Researcher: The surface this minibinder covers is a largely hydrophobic helix and its adjoining loop on an FAD/FMN-containing dehydrogenase from Betaproteobacteria.

The target sequence is MQAKTLLPLLFVACSLSAQAQTTPLRAGDALPALTLKDQHDKPAVVPADLRQVVFAADNGGAGLVTGWLDAQPKDWLQQTKRIYLADIHKMPGLITRMFALPKLRDKPYPIVLGREEADLAAFPRKKDCVTLLPVSAGKLGEAVFACDAQSLQGALK

The 78-residue binder starts as GVPVSKEFKKYLEDIANSKDARELLLKLDEEFQSDIAQMPNALEDGLYSKEIAEEFMAFYEEFQKIAEDWFAREAANQ

Backbone model:
């Protein structure tokens, strides 16, 4: 009498419908390729022996960085194997062209700019703070946030 | 009185002398209006200082003067 059908094999494919969430860069991550331009529209120069990324995500952080850099030799970033990244994508477009860029161009040190929302979105940030990211062999270390001039000075000496 | 830079005045003169001056002046006005509309929130959020906002408004006033001159001359040449 009738043969019973074999039970179908249930494949449990764990399709994690991963929310495509951008997570901030973390210690151990590779430093992403910086295909951005400086304030003079020149391609960013990332030295092979880079030791630290200095990152400002807002006007408060940028003010702390410029307060430090303006007191240093003009080539301090190069001498200390550092790069300065500034995210300016929230600034209105005409004010950016008329006021922010001219002031950045007057600085004697390079400033690598994030002009679009996605450009520097992965970099960890804290309001009115500077993010300091050590770099070793092309990989990021632990982020440090310096939120006043004295903390920044202590972290950069 | 914040002085408007010679570089900005030259930029406006270059626009006003171009073949596409009408379109470029109207586009620039649109950009000014967009930034002005954002200004109260941008100041509250600390995106730029009150001093920068005042300088920006001085540049807008210079733009208005040049644009009004241009449109008045165009109307006179009809």
């Amino acid at each position: 009498m009738q043969a019973k059908t074999l039970l179908p094999l249930l494949f449990v494919a764990c399709s994690l419908s991963a929310q495509a969430q951008t997570t901030p860069l973390r210690a151990g991550d590779a430093l992403p390729a910086l295909t951005l331009k400086d304030q003079h529209d020149k391609p960013a120069v990332v030295p092979a022996d880079l030791r630290q990324v200095v990152f400002a995500a807002d006007n408060g952080g940028a003010g702390l960085v410029t307060g430090w850099l303006d007191a240093q030799p003009k080539d301090w970033l190069q001498q200390t194997k550092r790069i300065y990244l500034a995210d300016i994508h929230k600034m209105p477009g005409l004010i950016t062209r008329m006021f922010a860029l001219p002031k950045l161009r007057d600085k004697p040190y390079p400033i690598v700019l994030g002009r679009e929302e996605a450009d520097l979105a992965a970099f960890p940030r804290k309001k009115d703070c500077v993010t300091l990211l050590p770099v070793s062999a092309g990989k990021l270390g632990e982020a440090v946030f310096a939120c006043d001039a004295q903390s920044l000075q202590g972290a950069l000496k | 009185g914040v002085p408007v830079s010679k570089e900005f005045k030259k930029y406006l003169e270059d626009i006003a002398n171009s073949k596409d001056a009408r379109e470029l002046l109207l586009k620039l006005d649109e950009e000014f209006q967009s930034d002005i509309a954002q200004m109260p929130n941008a100041l509250e959020d600390g995106l730029y200082s009150k001093e920068i906002a005042e300088e920006f408004m001085a540049f807008y006033e210079e733009f208005q003067k040049i644009a009004e001159d241009w449109f008045a001359r165009e109307a006179a040449n009809q």

Modeller: All structures and binding outcomes here are computational estimates, and none has been measured. Each step is compared with the parent, the best design so far.

Researcher: Binder Glu31, in helix 2, forms a salt bridge with target Arg97. What does Glu31 to Lys do?

Modeller: It is predicted to be damaging, and the binder has no reliable placement. Lysine probably replaces attraction to the arginine with repulsion.

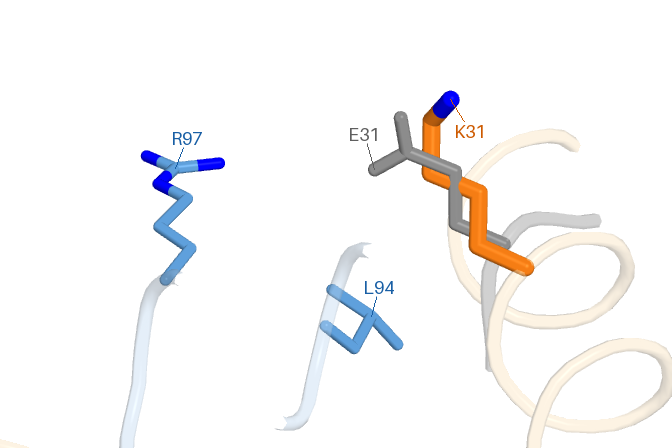
Glu31 to Lys beside target Leu94 and Arg97, with the old side chain gray, the new one orange and target residues blue. Here and below, any dashes link polar atoms that lie close in one sampled model; the description keeps to bonds found in a majority of the models.

Researcher: And Asp14 to Lys, in helix 1, where the aspartate has no lasting target contact?

Modeller: That is predicted to be tolerated, with no gain, so the parent stays. Lysine makes no steady contact either, which may be why the charge matters little.

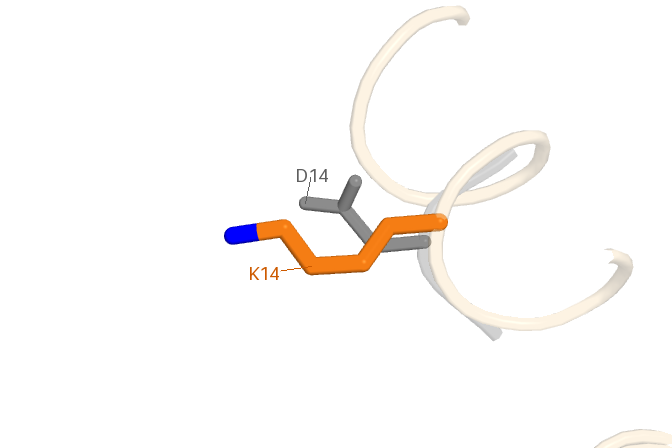
Asp14 to Lys, with the old binder overlaid on the new pose and no target residue near enough to draw.

Researcher: Tyr48, in a binder loop, rests against target Pro92 and Ile95. What about Tyr48 to Gln?

Modeller: The variant is a poorer predicted binder, with an uncertain pose. A polar amide likely suits this hydrophobic patch less well.

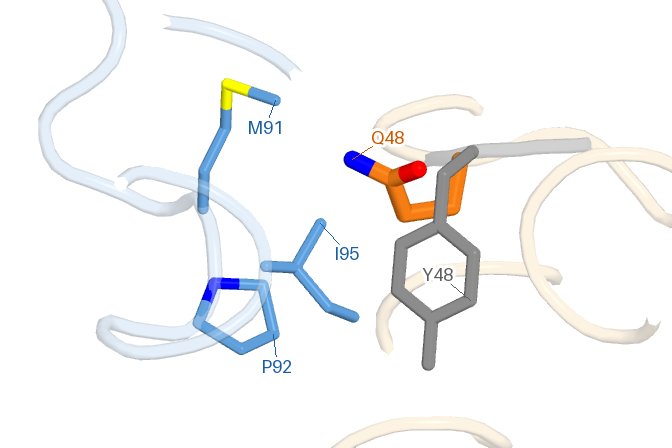
Tyr48 to Gln near target Met91, Pro92 and Ile95.

Researcher: Binder Gln38, in helix 2, also lies against target Pro92. How does Gln38 to Glu fare?

Modeller: It is predicted to be neutral and is not kept. Glutamate only grazes Pro92, suggesting that close packing here contributes little.

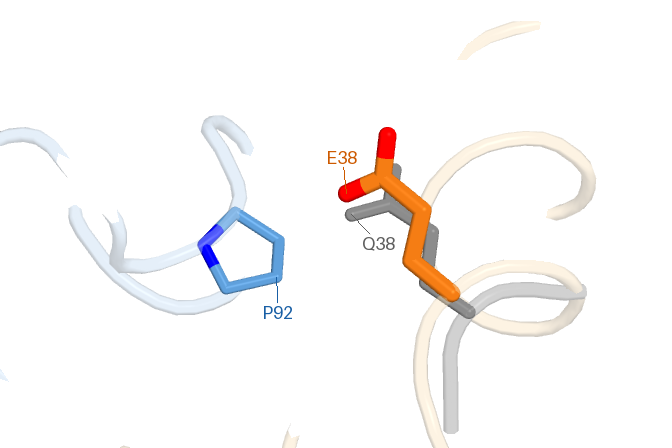
Gln38 to Glu beside target Pro92.

Researcher: Back at the binder tyrosine covering target Pro92 and Ile95, what does Tyr48 to Val give?

Modeller: A far better predicted binder, which becomes the parent. Valine keeps both contacts, while binder Met39 now reaches Ile95 and binder Ala42 meets Pro92. A compact side chain that, unlike glutamine, is hydrophobic may let helix 2 settle closer.

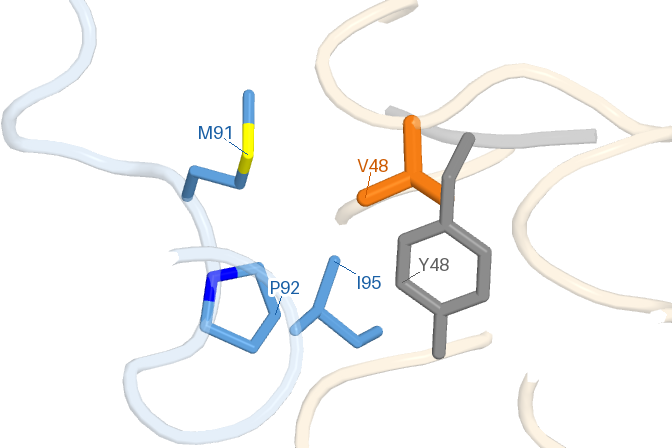
Tyr48 to Val near target Met91, Pro92 and Ile95.

Researcher: With Val48 in place, what about Gln38 to Tyr, at the contact with target Pro92?

Modeller: This change is predicted to be damaging. Tyrosine touches Pro92 and adds a hydrogen bond to the backbone of target Lys90, so the contacts don't explain the decline.

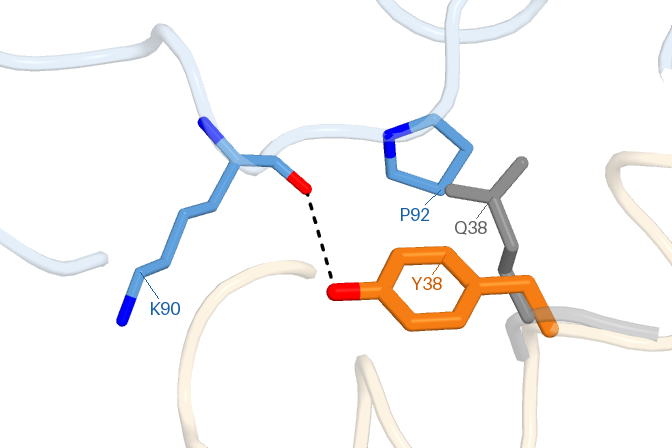
Gln38 to Tyr beside target Lys90 and Pro92.

Researcher: Binder Asp35, in helix 2, touches target Pro92 and Leu94 and hydrogen-bonds to the backbone of Gly93, Leu94 and Ile95. What follows from Asp35 to Phe?

Modeller: It is predicted to be severely damaging, and no dependable pose emerges. Aspartate probably caps the exposed backbone NH groups at the start of the target helix, which phenylalanine cannot do.

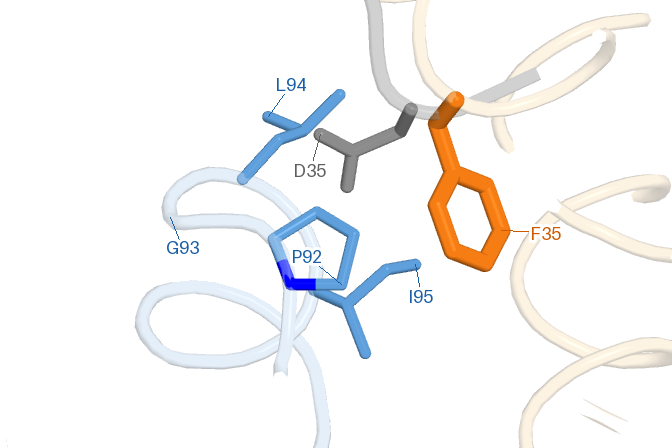
Asp35 to Phe with target Pro92, Gly93, Leu94 and Ile95.

Researcher: Phe56, in binder helix 3, sits against target Leu94, Ile95 and Phe99. And Phe56 to Lys?

Modeller: That makes a far poorer predicted binder, whose position on the target is unclear. The likely cost is losing a broad nonpolar contact and putting a charge among hydrophobic side chains.

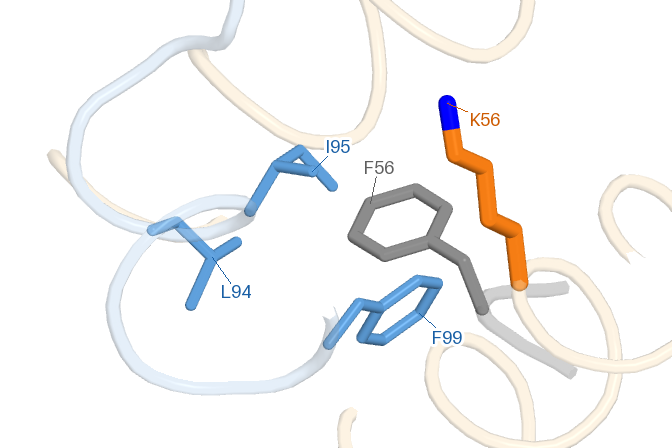
Phe56 to Lys with target Leu94, Ile95 and Phe99.

Researcher: Phe8, in binder helix 1, contacts target Met98 and Phe99. What does Phe8 to His do?

Modeller: It is predicted to be advantageous and is carried forward. Histidine retains both contacts and hydrogen-bonds to the Met98 backbone, so its ring seems to supply a polar anchor as well as packing.

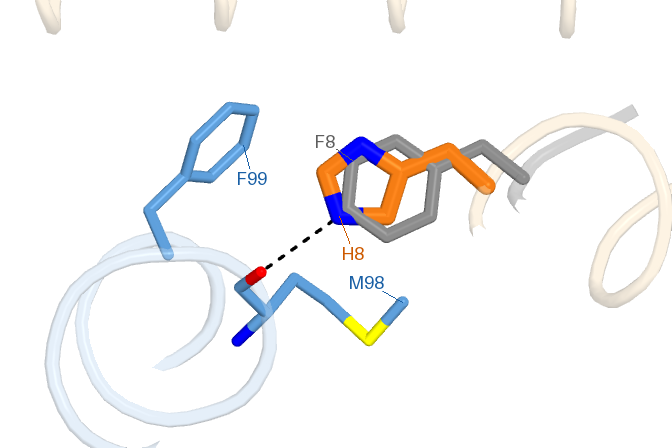
Phe8 to His beside target Met98 and Phe99.

Researcher: Binder Ile66, in helix 3, has no consistent target contact. How about Ile66 to Val?

Modeller: Predicted binding is about the same, and the parent stands. Valine also stays off the interface, so the lost carbon presumably matters little.

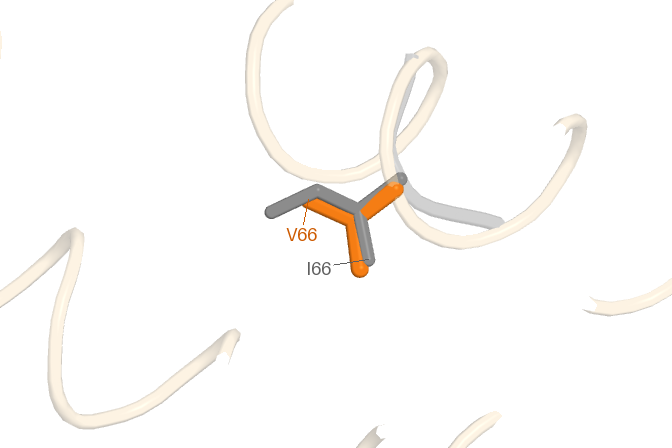
Ile66 to Val, with no target residue close enough to show.

Researcher: In the same helix, Ile52 touches target Phe99 and Lys103 in this parent. What of Ile52 to Met?

Modeller: It is predicted to be tolerated but is not adopted. Methionine keeps Phe99 and trades Lys103 for target Ile95, apparently an even exchange.

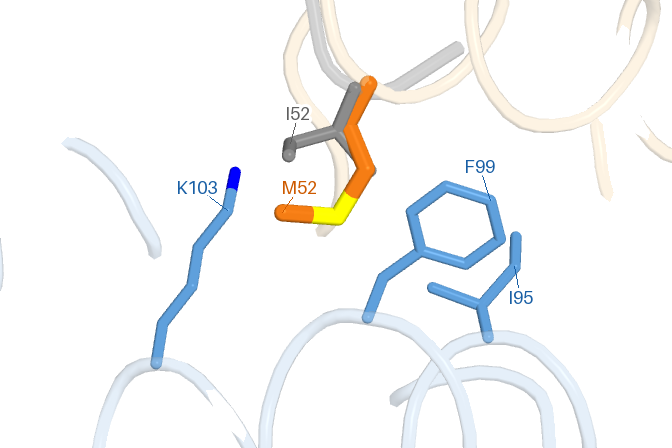
Ile52 to Met with target Ile95, Phe99 and Lys103.

Researcher: Leu47, in the binder loop, leans on target Lys90. What happens with Leu47 to Ala?

Modeller: This step yields a better predicted binder and a new parent. Alanine still touches Lys90, and binder Asp45 gains packing and a salt bridge with that lysine, although binder Val48 loses target Pro92. Trimming the leucine may give the charges room to pair.

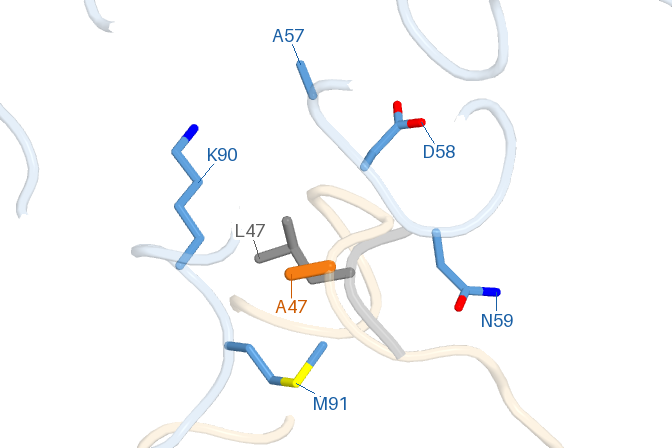
Leu47 to Ala near target Ala57, Asp58, Asn59, Lys90 and Met91.

Researcher: Then what about Asp45 to Tyr, in helix 2, replacing that partner of target Lys90?

Modeller: It is predicted to be neutral, so Asp45 stays. Tyrosine lies against Lys90 and hydrogen-bonds to target Arg125 and the backbone of target Ala57. These bonds may offset losing both the salt bridge and the hydrogen bond between binder Glu44's backbone and target Lys127.

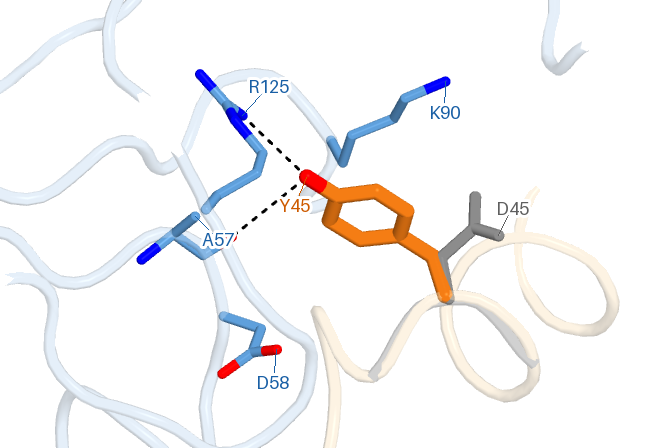
Asp45 to Tyr with target Ala57, Asp58, Lys90 and Arg125.

Researcher: Binder Asp35 still holds the target backbone from Gly93 through Ile95. How does Asp35 to Gln compare?

Modeller: It is a poorer predicted binder, although glutamine makes the same contacts. Binder Ser49 and Ile52 pick up target Asn59 and Lys103, respectively, while binder Tyr11 and Glu44 lose their hydrogen bonds to target Arg97 and Lys127. A longer, uncharged cap may suit the helix end less well and shift the binder.

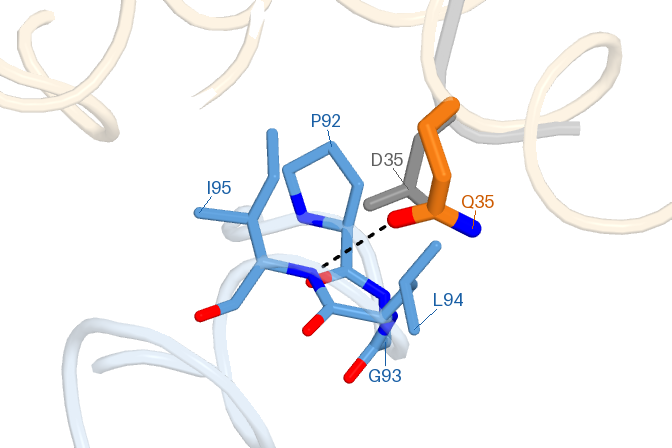
Asp35 to Gln with target Pro92, Gly93, Leu94 and Ile95.

Researcher: Phe59, in binder helix 3, covers target Met98 and Phe99. And Phe59 to Arg?

Modeller: The change is predicted to be damaging. Arginine keeps only Phe99, and although binder Phe32 gains Met98, binder His8 loses its packing and hydrogen bond. The Phe59 ring probably helps organize this cluster.

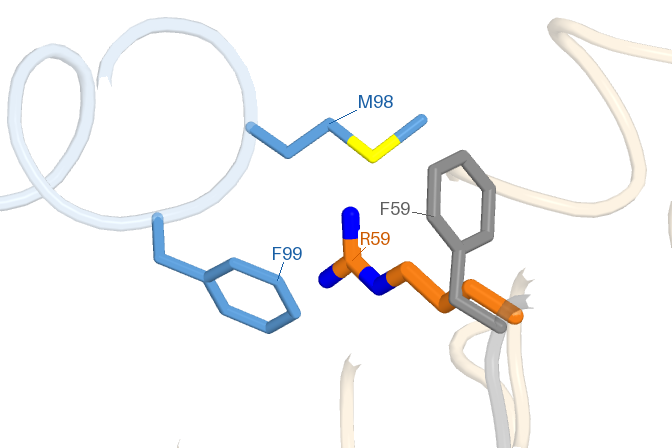
Phe59 to Arg beside target Met98 and Phe99.

Researcher: Binder Glu31 now touches target Leu94 as well as pairing with Arg97. What does Glu31 to Asp do?

Modeller: It is predicted to be tolerated, without displacing the parent. Both contacts survive. Given the lysine result, charge appears to matter more here than length.

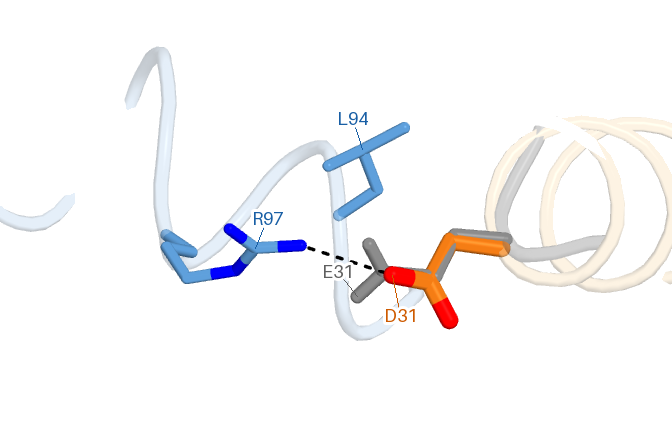
Glu31 to Asp beside target Leu94 and Arg97.

Researcher: Which design comes out best overall?

Modeller: The one combining Tyr48 to Val, Phe8 to His and Leu47 to Ala. It is a far better predicted binder than the start, with a confidently modelled interface.

Its sequence is GVPVSKEHKKYLEDIANSKDARELLLKLDEEFQSDIAQMPNALEDGAVSKEIAEEFMAFYEEFQKIAEDWFAREAANQ

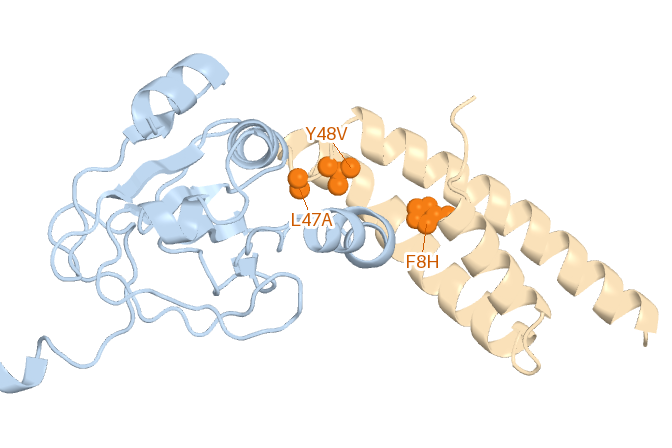
The final complex, with the target pale blue, the binder pale orange and side chains that differ from the start as orange spheres.

Researcher: So what does this target want from a binder?

Modeller: The predictions favor hydrophobic cover for target Leu94, Ile95, Met98 and Phe99, notably from binder Phe56 and Phe59. Around that core they favor polar anchors on the binder: Asp35 at the start of the target helix, an acidic residue at 31 facing target Arg97, and His8 at the backbone of target Met98. In the binder loop they prefer small nonpolar residues, Ala47 and Val48, which seem to let neighbors reach the target.

They disfavor positive charge at binder positions 31, 56 and 59, a ring or longer amide at 35, tyrosine at 38 and glutamine at 48. Positions 14, 45, 52 and 66 accept the changes tried. An added hydrogen bond does not by itself ensure better predicted binding, so each change is best judged across the whole interface.